# Design review: a minibinder against NPr

The starting design is a 76-residue minibinder that lays two helices against a mostly helical face of the phosphocarrier protein NPr from Proteus mirabilis. All structures and binding outcomes here are computed predictions, not measurements.

Target: MTQYRRVAIKNRLGMHARPAMKLFDLVNTFQSTVTLRNHEGVEAQADSVIAMLMLDSEQGSHIDIEASGCDEKEAIDAIIALFESGFDED

Starting design: SLAEKERGVEILEEKIVAILEAYAQELKDYIRELKEAGEFSKAEVKRKADALAAKLEAEFLVERAGLDAQIERVLQ

Computed backbone of the complex, before any changes:
Amino acid sequence: MTQYRRVAIKNRLGMHARPAMKLFDLVNTFQSTVTLRNHEGVEAQADSVIAMLMLDSEQGSHIDIEASGCDEKEAIDAIIALFESGFDED
Amino acid sequence: SLAEKERGVEILEEKIVAILEAYAQELKDYIRELKEAGEFSKAEVKRKADALAAKLEAEFLVERAGLDAQIERVLQ
Repeated sequence: MTQYRRVAIKNRLGMHARPAMKLFDLVNTFQSTVTLRNHEGVEAQADSVIAMLMLDSEQGSHIDIEASGCDEKEAIDAIIALFESGFDED
Repeated sequence: SLAEKERGVEILEEKIVAILEAYAQELKDYIRELKEAGEFSKAEVKRKADALAAKLEAEFLVERAGLDAQIERVLQ
């Protein structure tokens, strides 16, 4: 099955290099594949730091997240928590 | 000292960030140039952009791995 969630970008600087690297590292601890889509419909695989940075998402915008795999529920919950923490910055 | 270790780690992390941002900018510039040239279809632009993105991703991960190893040595 597939898990879908929508989150808001909370941190002031948005999806810049440091959040993108943190998300990349988090996703790599799971077996699930993860896709992000920004408010403009641009998609990025979470296994690419550059693709996630290219989403260019600002504070307040939303990201749609799709996780699919044997640990999809654990993966999506962890990813949501990271977004909700503002990527531990601010 | 601990302060020297923390500063060394900050410098190395700033290098990682700078490399990633430079690669992302290179990809953005390439895509803009392809579109402005006007000689490629949307599918061709996407294919060329994906190829460069894959190359830059591989290069970034190699660079990052080297710098992460240096960070580990500083923290020991």

On binder helix 1, Ile16, Val17, Leu20 and Glu21 gather around target Ala17, Arg18 and Met21, while Ala24, Leu27 and Lys28 cover target Leu53 and Met54. On helix 2, Glu57 hydrogen-bonds to target Ser48 and the adjoining backbone, Phe60 and Leu61 meet target Val49 and Phe24, and Arg64 pairs with target Asp25.

Each mutant is built on and compared with the baseline, the best design so far. Residues belong to the binder unless marked as the target's.

## Mutant 1

The replacements are Leu20 to Ile and Arg64 to His. Leu20 sits among target Ala17, Met21, Val49 and Leu53, and Arg64 forms a salt bridge with target Asp25. Predicted binding deteriorates sharply. No reliable bound arrangement emerges, so contacts cannot explain the result, though a shorter, mostly neutral histidine would probably lose the bridge.

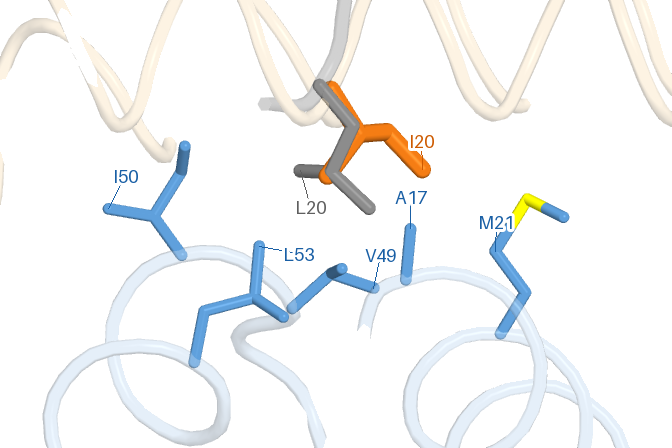
Leu20 to Ile among target Ala17, Met21, Val49 and Leu53, with the old side chain gray, the new orange and target residues blue. Here and below, any dashes link polar atoms that lie close in one sampled model; the text counts only contacts that most of the models share.

## Mutant 2

The binder is changed by Ile11 to Lys, away from the interface, and Leu20 to Ala, in that same hydrophobic cluster. Predicted binding is enhanced, and both replacements are kept. Ala20 only grazes the target, but Glu10 now pairs with target Arg18, Glu21 hydrogen-bonds to the backbone of target Ala17, and Tyr23 meets target Ile50. A smaller side chain may let the helix settle closer.

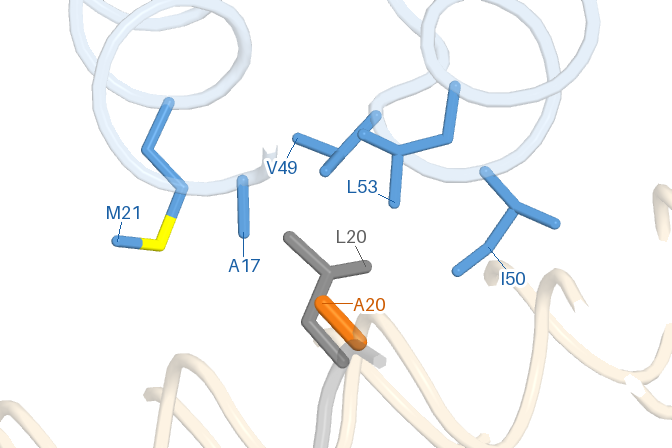
Leu20 to Ala among target Ala17, Val49, Ile50 and Leu53.

## Mutant 3

This mutant combines Val17 to Ala, Tyr23 to Lys and Glu57 to Asp. Val17 touches target Ala17 and Arg18, Tyr23 touches target Ile50, and Glu57 bonds to target Ser48 and the backbone of target Val49 and Ile50. The modelled complex is about as tight as the baseline, which stands. The shorter Asp57 keeps target Ser48 but loses the backbone bonds. Gains elsewhere, such as Glu21 meeting target Leu53, may compensate.

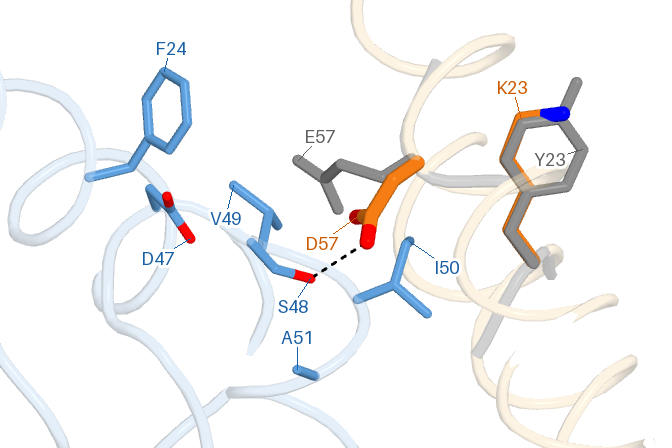
Glu57 to Asp and Tyr23 to Lys near target Ser48, Val49 and Ile50.

## Mutant 4

Glu13 to Ile, Ile16 to Gln and Tyr23 to Lys alter a salt bridge to target Arg18 and contacts with target Met21 and Ile50, respectively. Predicted engagement intensifies slightly, and all three carry forward. Ile13 only brushes the arginine, while Gln16 and Lys23 preserve the old contacts, probably through their methylene groups. The contacts do not explain the gain.

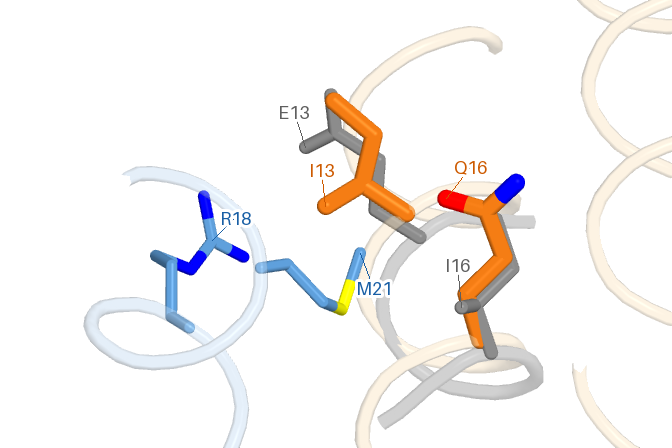
Ile16 to Gln and Glu13 to Ile beside target Arg18 and Met21.

## Mutant 5

The replacements are Glu14 to Asp, Ala37 to Ser and Ala53 to Leu. Glu14 grazes target Arg18, and neither alanine has a steady partner. Predicted binding remains comparable, so the baseline stays. Leu53 reaches target Ile50 and Ala51, but the bridge from Glu10 to target Arg18 disappears and Arg64 approaches that like charge, possibly cancelling the benefit.

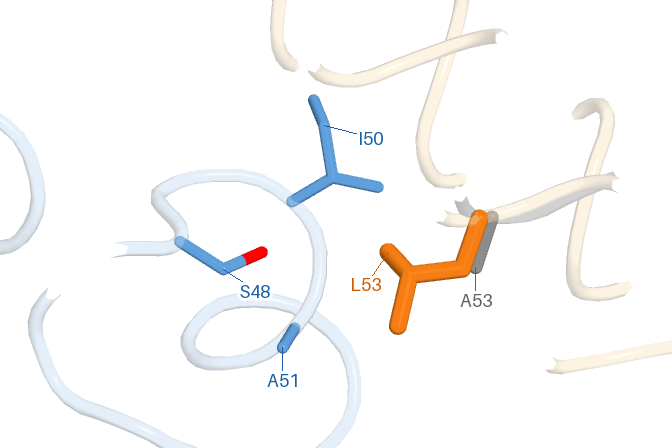
Ala53 to Leu beside target Ser48, Ile50 and Ala51.

## Mutant 6

Glu10 to Tyr and Lys28 to Phe change the charged partners of target Arg18 and Asp56. What follows is a predicted impairment of binding. Tyr10 finds no lasting contact, and Phe28 lies against target Met54 and Asp56. Aromatic packing apparently cannot repay the lost salt bridges.

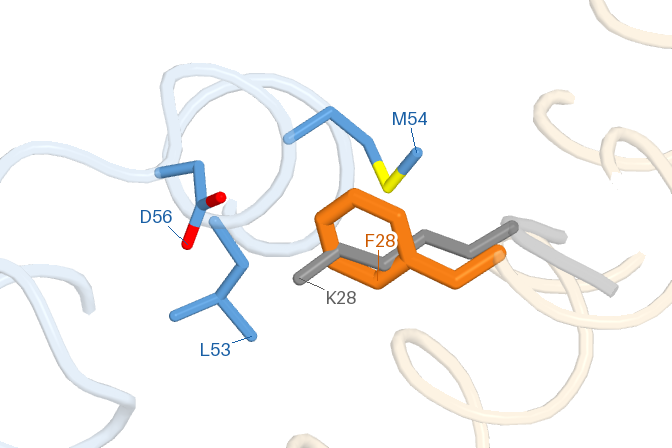
Lys28 to Phe beside target Leu53, Met54 and Asp56.

## Mutant 7

Val17 to Ala joins Ala37 to Ser and Ala53 to Leu. Of the old residues, only Val17 has steady partners, target Ala17 and Arg18. The complex is predicted to be slightly tighter, and this becomes the baseline. Ala17 and Ile13 rest against target Arg18, and Leu53 covers target Ile50 and Ala51. Unlike in mutant 5, the Glu10 bridge survives, which may let the added hydrophobic contact pay off.

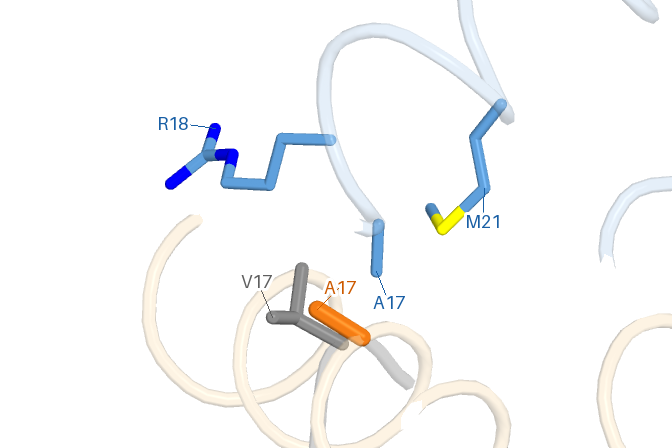
Val17 to Ala facing target Ala17, Arg18 and Met21.

## Mutant 8

Leu53 to Met and Leu61 to Phe replace one leucine lying on target Ile50 and Ala51 and another on target Phe24. Predicted engagement wanes slightly. Met53 keeps its partners, but Phe61 loses contact and Glu57 trades its backbone bonds to target Val49 and Ile50 for one to target Ser48. Helix 2 may sit less comfortably, with Glu57 now near the negative target Asp47.

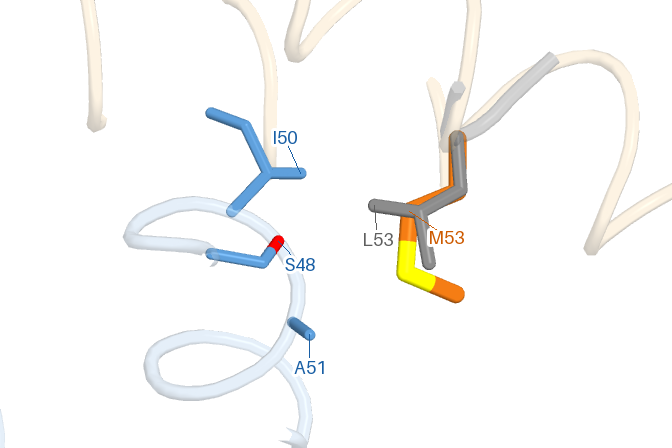
Leu53 to Met beside target Ser48, Ile50 and Ala51.

## Mutant 9

The replacements are Glu10 to Asp, Ala17 to Gln and Lys28 to Tyr. The first two positions contact target Arg18, while Lys28 touches target Met54 and pairs with target Asp56. Predicted binding deteriorates slightly. Gln17 adds contact with target Ala17 and Tyr28 keeps target Met54, but the salt bridges from positions 10 and 28 vanish, which is the likely cost.

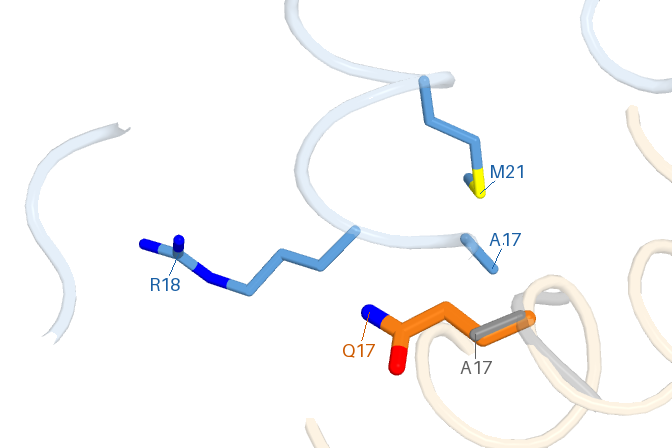
Ala17 to Gln facing target Ala17, Arg18 and Met21.

## Mutant 10

The binder is changed by Ala17 to Trp, Lys28 to Tyr and Arg64 to Val, at positions contacting target Arg18, Asp56 and Asp25, respectively. Predicted binding is greatly impaired. Trp17 lies on target Ala17 and Arg18, Tyr28 stays on target Met54, and Val64 skims target Met21. Losing the salt bridges from positions 10, 28 and 64 together probably outweighs any packing by tryptophan.

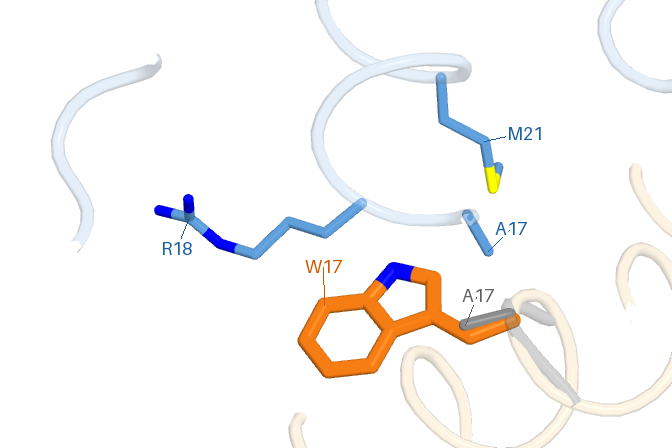
Ala17 to Trp facing target Ala17, Arg18 and Met21.

## Mutant 11

This mutant carries Glu10 to Asp, Glu21 to Val and Lys28 to Asp. Glu10 and Lys28 pair with target Arg18 and Asp56, and Glu21 bonds to the backbone of target Ala17. The complex is predicted to be looser than the baseline. Asp10 holds its bridge this time, so the cost probably lies elsewhere: valine's side chain cannot hydrogen-bond, and Asp28 cannot pair with another acid.

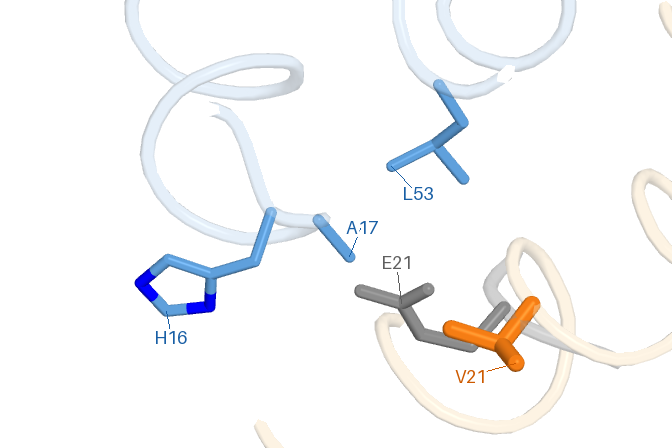
Glu21 to Val near target His16, Ala17 and Leu53.

## Mutant 12

Glu6 to Arg falls outside the interface, while Glu14 to Asp and Ala17 to Gly border target Arg18. Predicted engagement persists essentially unchanged, and the baseline stays. Asp14 gains a salt bridge to that arginine, and Gly17 makes only faint contact. Glycine's weaker packing and low helix propensity may offset the new bridge.

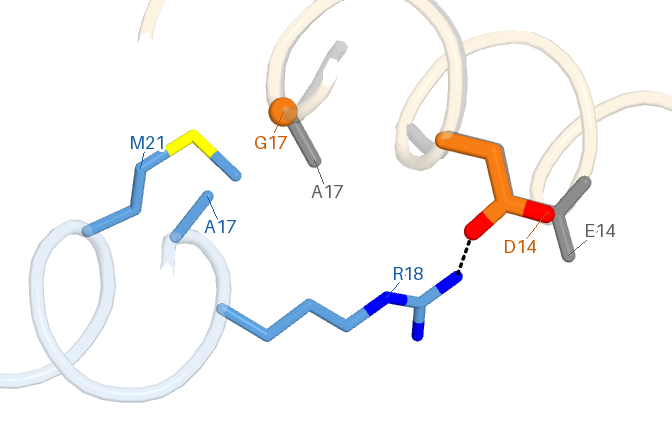
Ala17 to Gly and Glu14 to Asp near target Ala17, Arg18 and Met21.

## Mutant 13

The replacements are Ile13 to Gln, against target Arg18, and Leu53 to Val, against target Ile50 and Ala51. Predicted binding deteriorates. Both new side chains scarcely reach the target, suggesting that valine is too short, that glutamine packs less well along the arginine, or both.

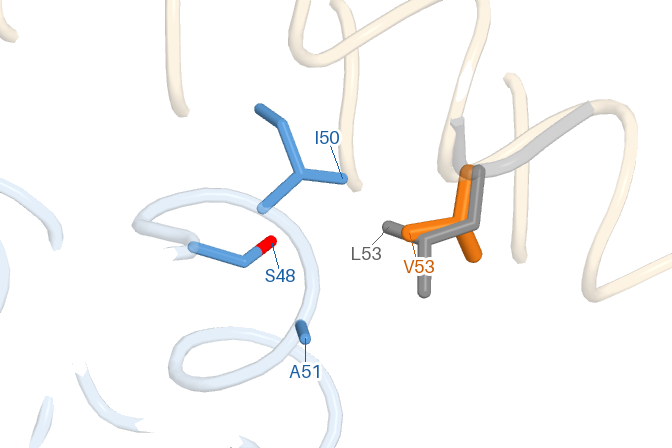
Leu53 to Val beside target Ser48, Ile50 and Ala51.

## Mutant 14

Gly8 to Glu and Asp29 to Asn change helix 1 positions that lack steady target partners. There is no net effect on predicted binding, and neither is kept. The new residues also stay clear of the target, which probably explains the tie.

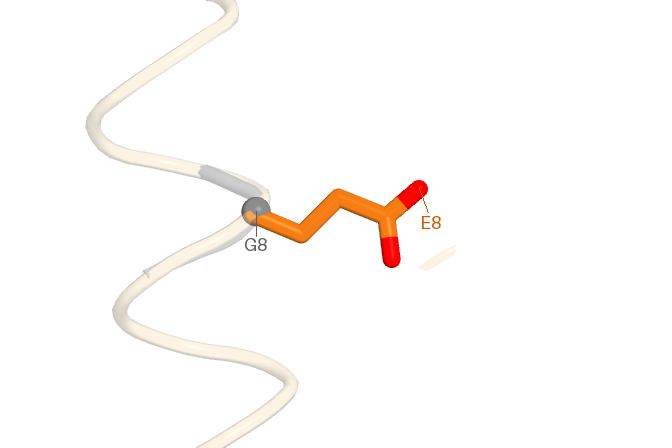
Gly8 to Glu, with no target residue close enough to draw.

## Mutant 15

This mutant combines Ile13 to Val, Phe60 to Ile and Arg64 to Ile. Ile13 touches target Arg18, Phe60 spans target Met21, Val49 and Ile50, and Arg64 touches target Met21 while pairing with target Asp25. The modelled complex is far looser. Val13 keeps its contact, but Ile60 only grazes target Ile50, Ile64 has no partner, and Leu61 leaves target Phe24. The damage therefore probably centres on helix 2.

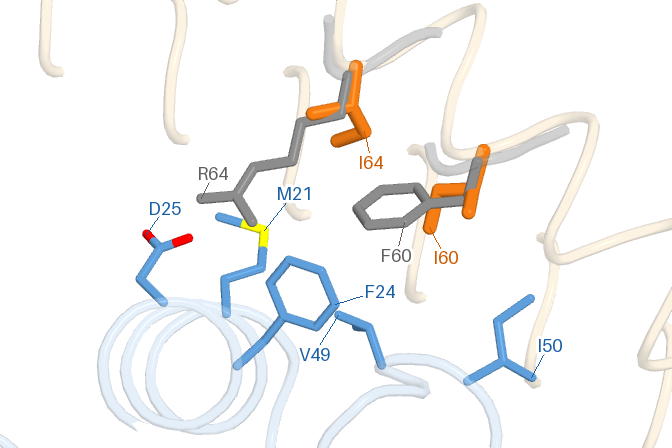
Phe60 to Ile and Arg64 to Ile near target Met21, Phe24, Asp25, Val49 and Ile50.

## The resulting design

The best design is mutant 7, with a confidently modelled interface and far better predicted binding than the start. It carries Ile11 to Lys, Glu13 to Ile, Ile16 to Gln, Val17 to Ala, Leu20 to Ala, Tyr23 to Lys, Ala37 to Ser and Ala53 to Leu.

Final design: SLAEKERGVEKLIEKQAAIAEAKAQELKDYIRELKESGEFSKAEVKRKADALLAKLEAEFLVERAGLDAQIERVLQ

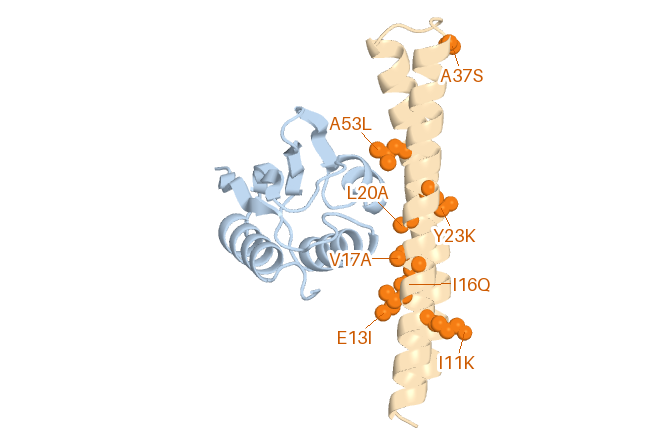
The final complex, with the target pale blue, the binder pale orange and side chains that differ from the start as orange spheres.

## What NPr wants from a binder

The predictions favor a close fit over the hydrophobic patch around target Met21, Val49 and Ile50: small residues at binder positions 17 and 20, leucine at 53 and an aromatic ring at 60. Ile13 and Leu61 extend the packing to target Arg18 and Phe24, while positions 16 and 23 tolerate long polar side chains.

Around that patch, they favor complementary charges: Glu10 for target Arg18, Lys28 for target Asp56 and Arg64 for target Asp25. Glu21 and Glu57 supply hydrogen bonds to the target backbone, although a mutant with Asp57 holds level.

The predictions most disfavor the mutants that replace Arg64. They also weigh against losing the positive charge at 28, and against valine or isoleucine in place of Glu21, Leu53 or Phe60. Every mutant combines replacements, so these single-position preferences remain inferences.